The binder covers a largely helical surface of its target, a bacterial YgjP-like metallopeptidase domain-containing protein. Hydrophobic side chains occupy much of this surface, with a glutamine on a loop at one side and a serine and a lysine at the other. Every structure and every change in binding described here is predicted by computation, and none has been measured.

Target sequence: MITLTDKEERWKNNEDLKNAVTQWCDRIQVDVKEIQIRQMKRKWASISTNGRLTLNSELLDIPRELGEFVIVHELVHLIVPNHSKLFKCFMMAHLPDWEEREKRLKLQ

Starting binder, a 74-residue minibinder: MTVAEEIFEKLEEARNMSEEEQKAVVEELREMIRKSDTLSEDDKEILEELLVLFQYGDKSGFYRRLPFVKAYLQ

Folding the sequences together gives this model.
Amino acid sequence: MITLTDKEERWKNNEDLKNAVTQWCDRIQVDVKEIQIRQMKRKWASISTNGRLTLNSELLDIPRELGEFVIVHELVHLIVPNHSKLFKCFMMAHLPDWEEREKRLKLQ
Amino acid sequence: MTVAEEIFEKLEEARNMSEEEQKAVVEELREMIRKSDTLSEDDKEILEELLVLFQYGDKSGFYRRLPFVKAYLQ
């Protein structure tokens, strides 16, 4: 059972985000060449053609679960570039509640 | 053994085949998907797209991630 405290937990710092990316890369079996954290205007994350993952530093200001969704969502796009049923298959395999997290993120 | 399990087994057998042999396997698997009356429409779509990744994507990455699709479809 998830408590309200668990849903409101925040990221500690940029290193916490980077460690989570590393752990998720291992779980999903993808690689990124570089992780950058900076303020972004209209995006929570992006990934470049040369393998740089950029995360919005504003992820530190929202619930941890939503940042986790952002990370997993971007990493799965390395496997499946569109939002097909196979993309959803990989999301479900790694983050079963991803659709609920996506809805919560849009309310931020 | 389900149709999905048979497809996964044939994909594993194809790992060390030539590219031409792999194309023939893909055509065989597409026919198995098309003819199946036991696969759901969602499962057919997932498997068809998986074959696209196999044929046109990174083969090493494909096999590393295949178990995730297998677990989802069982």
């Amino acid at each position: 059972m998830i408590t309200l405290t668990d849903k409101e937990e925040r990221w500690k710092n940029n290193e916490d985000l980077k460690n989570a990316v590393t752990q998720w890369c291992d779980r999903i079996q993808v690689d990124v060449k570089e992780i950058q954290i900076r303020q972004m205007k209209r995006k929570w994350a992006s990934i470049s053609t040369n393998g740089r993952l950029t995360l919005n530093s504003e992820l530190l200001d929202i619930p941890r679960e939503l940042g986790e969704f952002v990370i997993v969502h971007e990493l799965v796009h390395l496997i499946v570039p569109n939002h097909s049923k196979l993309f959803k298959c990989f999301m479900m395999a790694h983050l079963p509640d991803w659709e609920e997290r996506e809805k919560r993120l849009k309310l931020q | 053994m389900t149709v999905a399990e048979e497809i996964f087994e044939k994909l594993e057998e194809a790992r060390n085949m030539s590219e031409e042999e792999q194309k023939a396997v893909v055509e065989e698997l597409r026919e198995m998907i098309r003819k199946s009356d036991t696969l759901s429409e969602d499962d057919k779509e997932i498997l068809e797209e998986l074959l696209v990744l196999f044929q046109y994507g990174d083969k090493s990455g494909f096999y590393r991630r295949l178990p995730f699709v297998k677990a989802y479809l069982q």

The binder initially engages through its third and fourth helices. Helix 3 lies along the target's Ser84, Lys85 and Leu86, with binder Asp42 forming a salt bridge to the lysine. Helix 4 covers target Ile28, Gln29, Ile79, Cys89, Phe90, Met92 and His94. Each trial alters the incumbent, the best design so far, and is judged against it.

## Trial 1

With F68K + Y72M, predicted affinity falls sharply, and no reliable bound arrangement emerges. In helix 4 of the incumbent, Phe68 rests against target Ile28, Gln29, Phe90 and His94, and Tyr72 against target Cys89 and Met92. A charged lysine probably suits this mostly nonpolar patch poorly, although the substitutions cannot be judged separately.

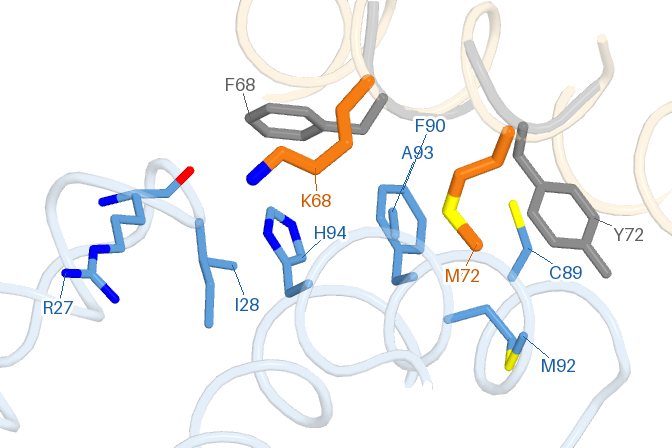
F68K + Y72M laid onto the earlier pose near target Ile28, Cys89, Phe90, Met92 and His94, with old side chains gray, new ones orange and target residues blue. Each close-up shows one of several predicted models, with close polar atoms joined by dashes; the discussion ignores those that don't recur across predictions.

## Trial 2

I46T is expected to give a weaker binder. Ile46, in helix 3, lies against target Lys85; threonine keeps that contact and adds target Leu86. Binder Asp43 gains a salt bridge to Lys85, but binder Glu45, Arg65 and Tyr72 each give up some packing. The smaller, more polar threonine may shelter the lysine's hydrocarbon stem less well.

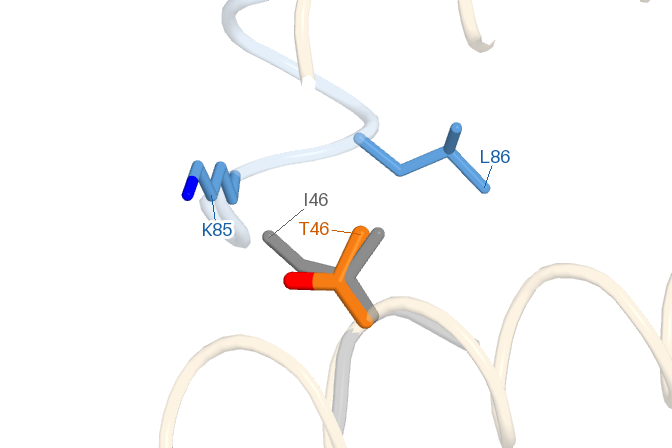
I46T beside target Lys85 and Leu86, with the old binder laid onto the new pose.

## Trial 3

L50E + R64E lowers predicted affinity steeply and leaves the binder's placement uncertain. Leu50, in helix 3, only grazes target Leu86, while Arg64, in helix 4, leans on target Gln29. Putting a charge in place of the leucine could disturb the binder's own packing, and reversing the charge at 64 could also contribute.

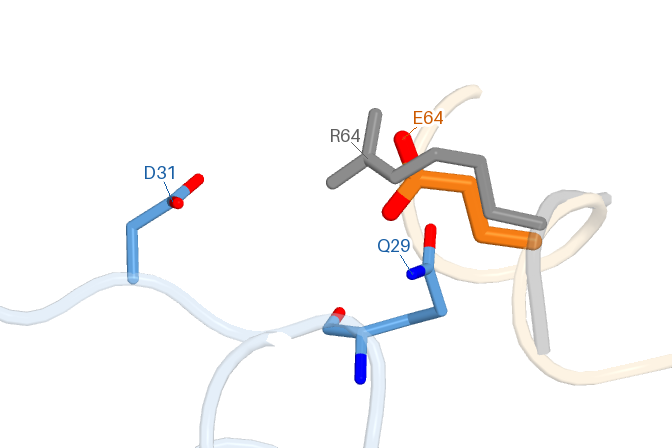
R64E laid onto the earlier pose near target Gln29 and Asp31.

## Trial 4

Predicted affinity falls with E45D. The shorter aspartate still lies against target Lys85 from helix 3 and even forms a salt bridge with it, while binder Arg65 loses its packing against target Gln29. Aspartate's lower helix propensity may outweigh the new ion pair, but the contacts do not settle the matter.

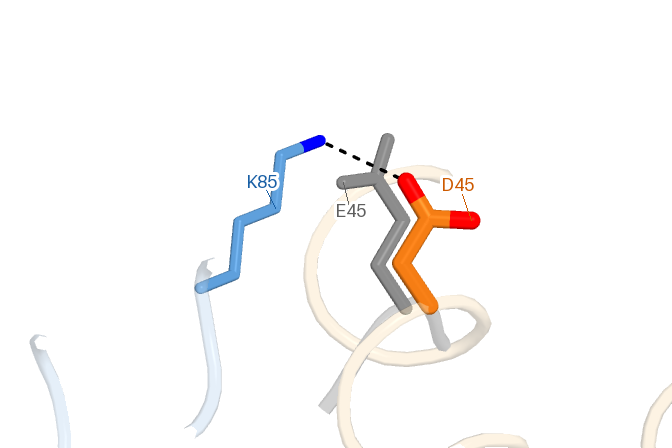
E45D beside target Lys85.

## Trial 5

L53F + F68Y is expected to bind far more weakly, and the complex can no longer be modelled with confidence. Leu53, in helix 3, touches target Leu86, and phenylalanine adds bulk there. Tyrosine introduces a hydroxyl where binder Phe68 meets target Ile28 and Phe90, and a buried hydroxyl is costly without a partner. Either substitution could be responsible.

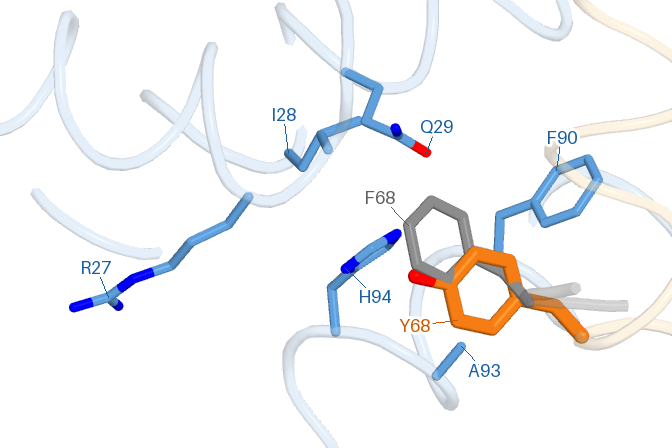
F68Y near target Ile28, Gln29, Phe90 and His94.

## Trial 6

L50V alone brings a large fall in predicted affinity, with no dependable placement on the target. Leu50's slight contact with target Leu86 hardly explains this. The leucine may instead brace the binder's helices, a role that valine, shorter and less favorable in a helix, would fill poorly.

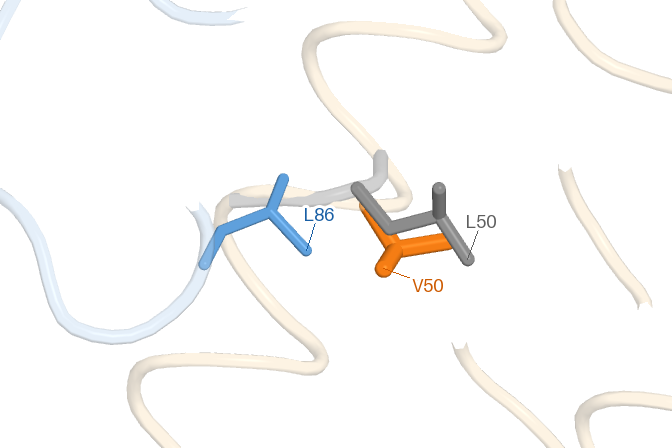
L50V near target Leu86.

## Trial 7

R65H raises predicted affinity greatly and becomes the incumbent. Like the arginine, this helix 4 histidine forms a hydrogen bond to the backbone of target Gln29 and packs against target Gln29, Ile79 and Phe90. The unchanged contacts do not explain the gain. Possibly a compact, mostly neutral side chain is easier to bury beside hydrophobic residues than a long, charged one.

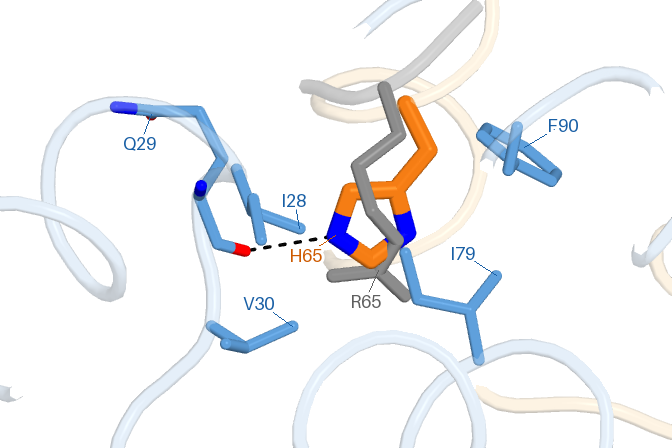
R65H among target Ile28, Gln29, Val30, Ile79 and Phe90.

## Trial 8

E49Q + G61L + H65Q is expected to be a stronger binder, and all three substitutions are carried forward. In helix 3, Gln49 retains the glutamate's hydrogen bonds to target Ser84 and the Leu86 backbone and adds the Lys85 backbone. In helix 4, Leu61 reaches target Ile79, where glycine made no lasting contact. Gln65 hydrogen-bonds to the backbone of target Ile28 as well as Gln29, and stays against Ile79 and Phe90.

Binder Arg64 also bonds to the Gln29 backbone, while binder Leu53 loosens from target Leu86. Better backbone pairing and added hydrophobic cover are both plausible causes, but neither is isolated.

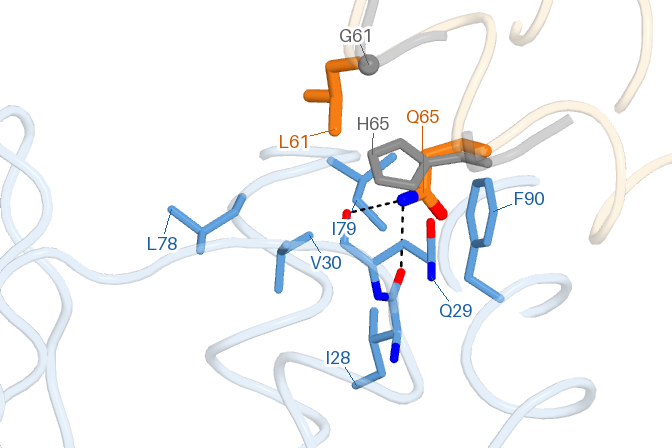
H65Q + G61L near target Ile28, Gln29, Val30, Leu78, Ile79 and Phe90.

## Trial 9

Predicted affinity rises with K10R + Y72V, and this variant takes over as the incumbent. Position 10, in helix 1, has no persistent contact with the target as either residue. Val72 keeps target Cys89 but exchanges Met92 for Ala93, and binder Ile46 now reaches Cys89 too. The smaller valine may let the helices settle closer, though an indirect effect of Arg10 cannot be excluded.

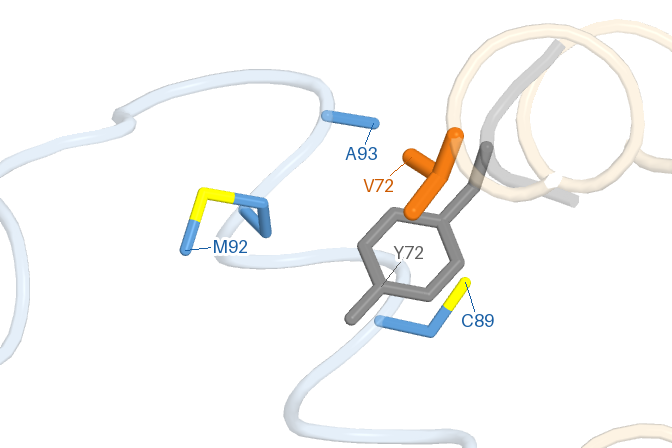
Y72V beside target Cys89, Met92 and Ala93.

## Trial 10

E45L + L61I + Q65I makes predicted affinity fall heavily, and no convincing complex is obtained. Isoleucine at 65 cannot supply the glutamine's side-chain hydrogen bonds to the backbone of target Ile28 and Gln29, which is a plausible cause. The variant also removes an acid beside target Lys85 and reshapes binder residue 61, now only lightly in contact around target Ile79.

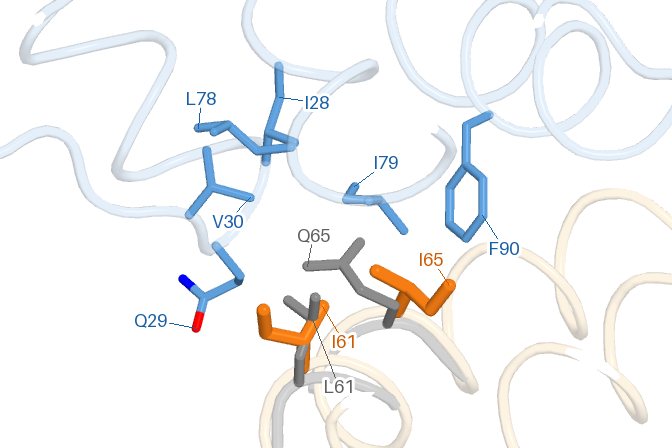
Q65I + L61I laid onto the earlier pose near target Ile28, Gln29, Ile79 and Phe90.

## Trial 11

Q49E + G57M + A71G leaves predicted affinity about the same, so the incumbent stays. Glu49 holds target Ser84 and still packs against Leu86, but gives up the backbone hydrogen bonds. Met57, in a binder loop, newly touches target Ile79, while position 71 in helix 4 stays out of contact. Binder Ile46 and Leu53 gain packing on target Leu86, so gains and losses may cancel.

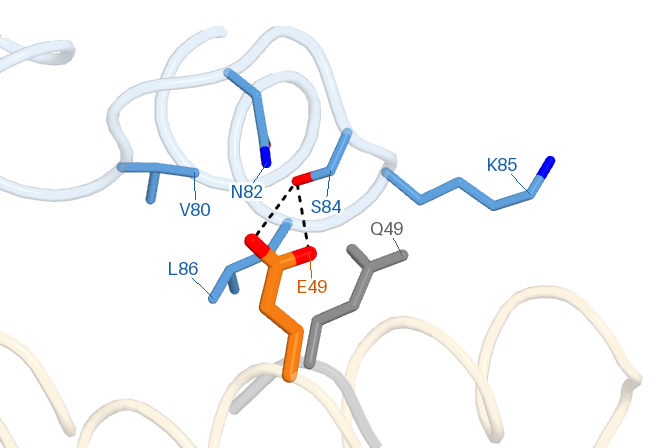
Q49E near target Ser84, Lys85 and Leu86.

## Trial 12

Q49E by itself makes no appreciable difference to predicted affinity and is not adopted. Glutamate keeps the hydrogen bonds to target Ser84 and the Leu86 backbone, losing the one to the Lys85 backbone. Acid and amide both appear to serve here, which suggests that the gain in trial 8 comes mainly from position 61, position 65 or both.

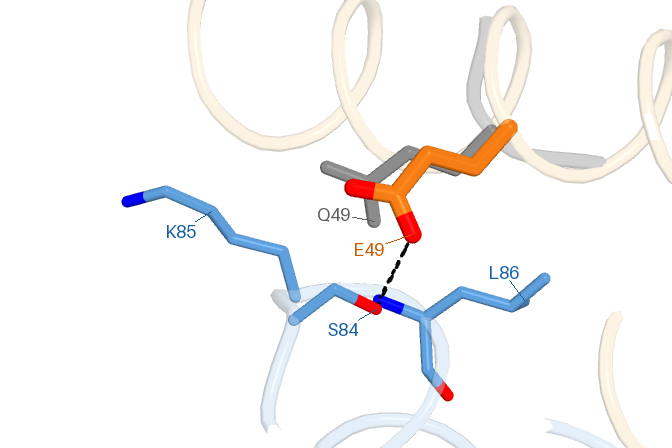
Q49E beside target Ser84, Lys85 and Leu86.

## Trial 13

E45R + F68I is expected to be a much weaker binder. Arg45 still lies against target Lys85, but brings like charges together. Ile68 retains target Phe90 while losing Ile28 and His94, and binder Ile46, Val69 and Val72 lose packing around target Cys89 and Ala93. Isoleucine seems too small to span the site that the aromatic ring covers, although the charge reversal may share the cost.

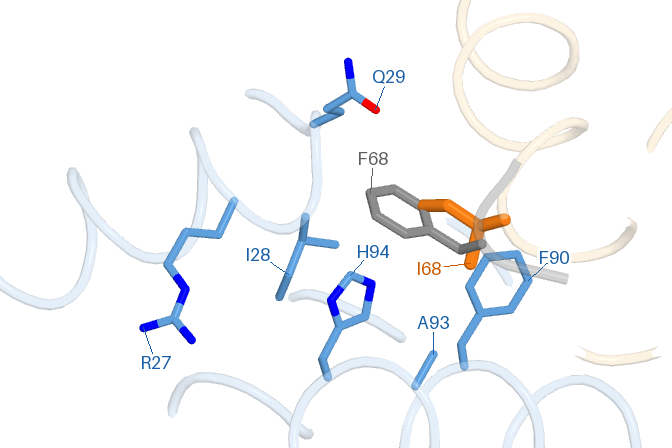
F68I near target Ile28, Phe90, Ala93 and His94.

## Trial 14

For E45H + L50F + V72Y, predicted affinity falls. His45 stays against target Lys85, and Phe50 makes fuller contact with target Leu86 than the leucine does. The restored Tyr72 reaches target Met92 in place of Ala93, and binder Val69 loses target Cys89. This is consistent with a preference for a small residue at 72, but the accompanying substitutions prevent a firm conclusion.

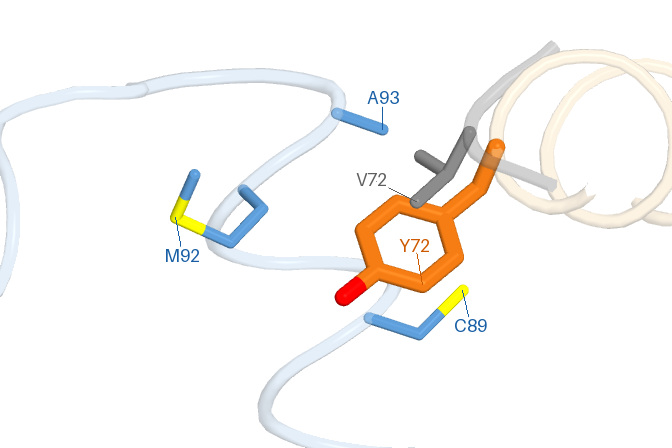
V72Y beside target Cys89, Met92 and Ala93.

## Trial 15

A weaker binder is expected from E45K + L53I. Ile53 and binder Ile46 both gain packing against target Leu86, while binder Val69 loses target Cys89. Lys45 remains next to target Lys85, where repulsion could offset the added hydrophobic contact. Isoleucine's branched shape might also fit helix 3 less well.

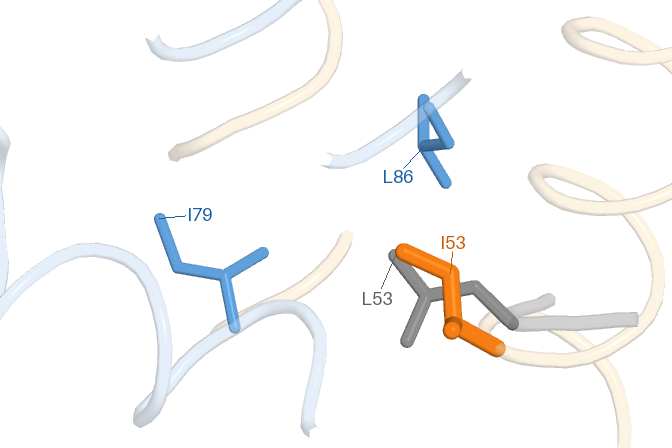
L53I near target Ile79 and Leu86.

## Trial 16

Predicted affinity is essentially unchanged by L53F, and the incumbent is retained. The ring settles against target Ile79 and Leu86, which leucine only brushes, while binder Asp42 loses its packing against target Lys85. This tolerance points to F68Y as the likelier liability in trial 5, although the surrounding binder sequence now differs.

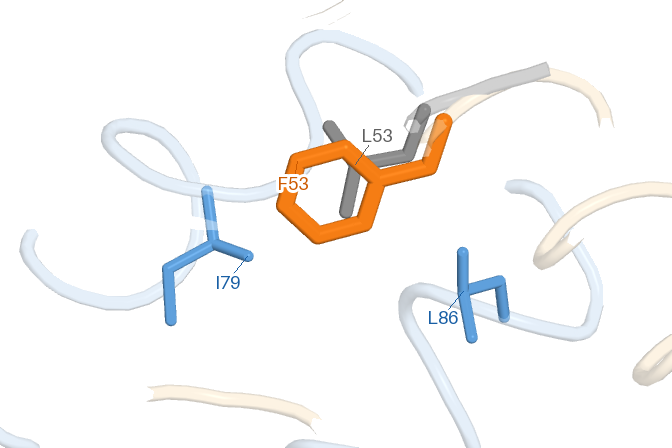
L53F beside target Ile79 and Leu86.

## Trial 17

L50R produces a large drop in predicted affinity. The arginine packs against target Leu86 and hydrogen-bonds to the backbone of target Ile79, but the binder shifts. Its Asp42 and Glu45 let go of target Lys85, while its Asp43 and Arg64 form salt bridges with target Lys85 and Asp31, respectively. These new polar contacts apparently cannot replace the support that leucine may give the original arrangement.

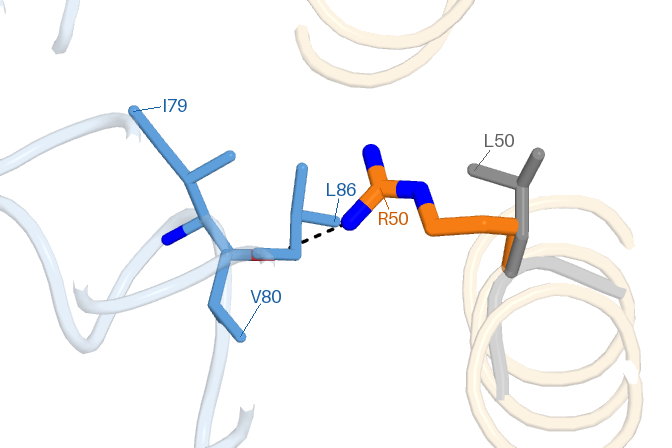
L50R near target Ile79, Val80 and Leu86, with the old binder laid onto the new pose.

## Trial 18

Q49F + Q65R + F68M is expected to bind much more weakly, and its position on the target is unresolved. Phenylalanine at 49 cannot maintain the side-chain hydrogen bonds around target Ser84. Arginine returns a charge beside target Ile79 and Phe90, and methionine removes the ring that spans target Ile28, Phe90 and His94. Any of these could contribute.

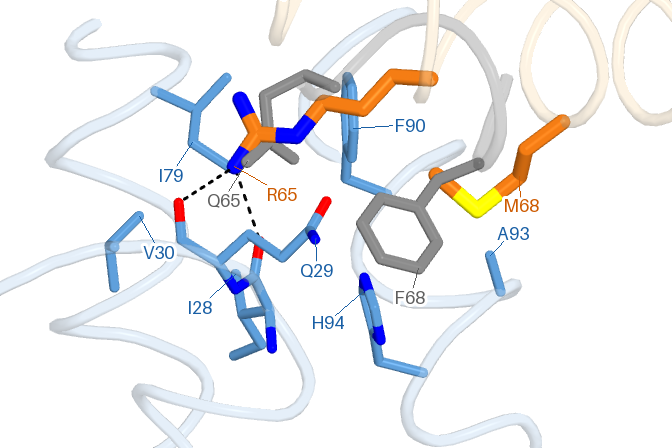
Q65R + F68M near target Ile28, Gln29, Ile79, Phe90 and His94.

## What the predictions favor

The best design overall comes from trial 9 and differs from the start by K10R + E49Q + G61L + R65Q + Y72V. Its interface is modelled with confidence, and its predicted affinity is far higher than that of the starting binder.

Final binder: MTVAEEIFERLEEARNMSEEEQKAVVEELREMIRKSDTLSEDDKEILEQLLVLFQYGDKSLFYRQLPFVKAVLQ

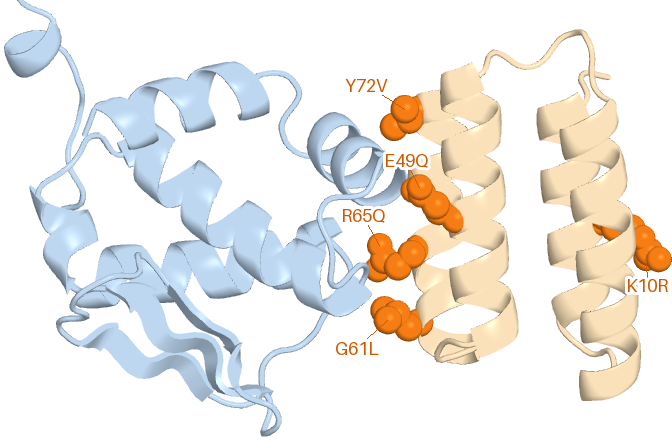
The whole final complex, with the target pale blue, the binder pale orange and side chains that differ from the start as orange spheres.

On binder helix 4, the predictions favor a neutral hydrogen-bonding residue at 65, glutamine or histidine, that meets the target's Gln29 backbone while lying against Ile79 and Phe90. Arg64 bonds to the same backbone. Phenylalanine at 68 spans target Ile28, Phe90 and His94; every variant replacing it fares far worse, though each carries other substitutions. Valines at 69 and 72 cover the area around target Cys89. Val72 and Leu61 are supported only in combination with other changes.

On helix 3, the favored arrangement surrounds target Lys85 with Asp42, Glu45 and hydrophobic Ile46, and offers glutamine or glutamate at 49 to target Ser84 and the neighboring backbone. Position 50 is best left as leucine despite its slight contact, whereas 53 accepts leucine or phenylalanine.

The predictions argue against arginine at 65, valine or charge at 50, threonine at 46, aspartate at 45 and, less certainly, positive charge at 45. An added salt bridge or hydrogen bond is not enough to raise predicted affinity here, particularly when existing packing is lost along with it.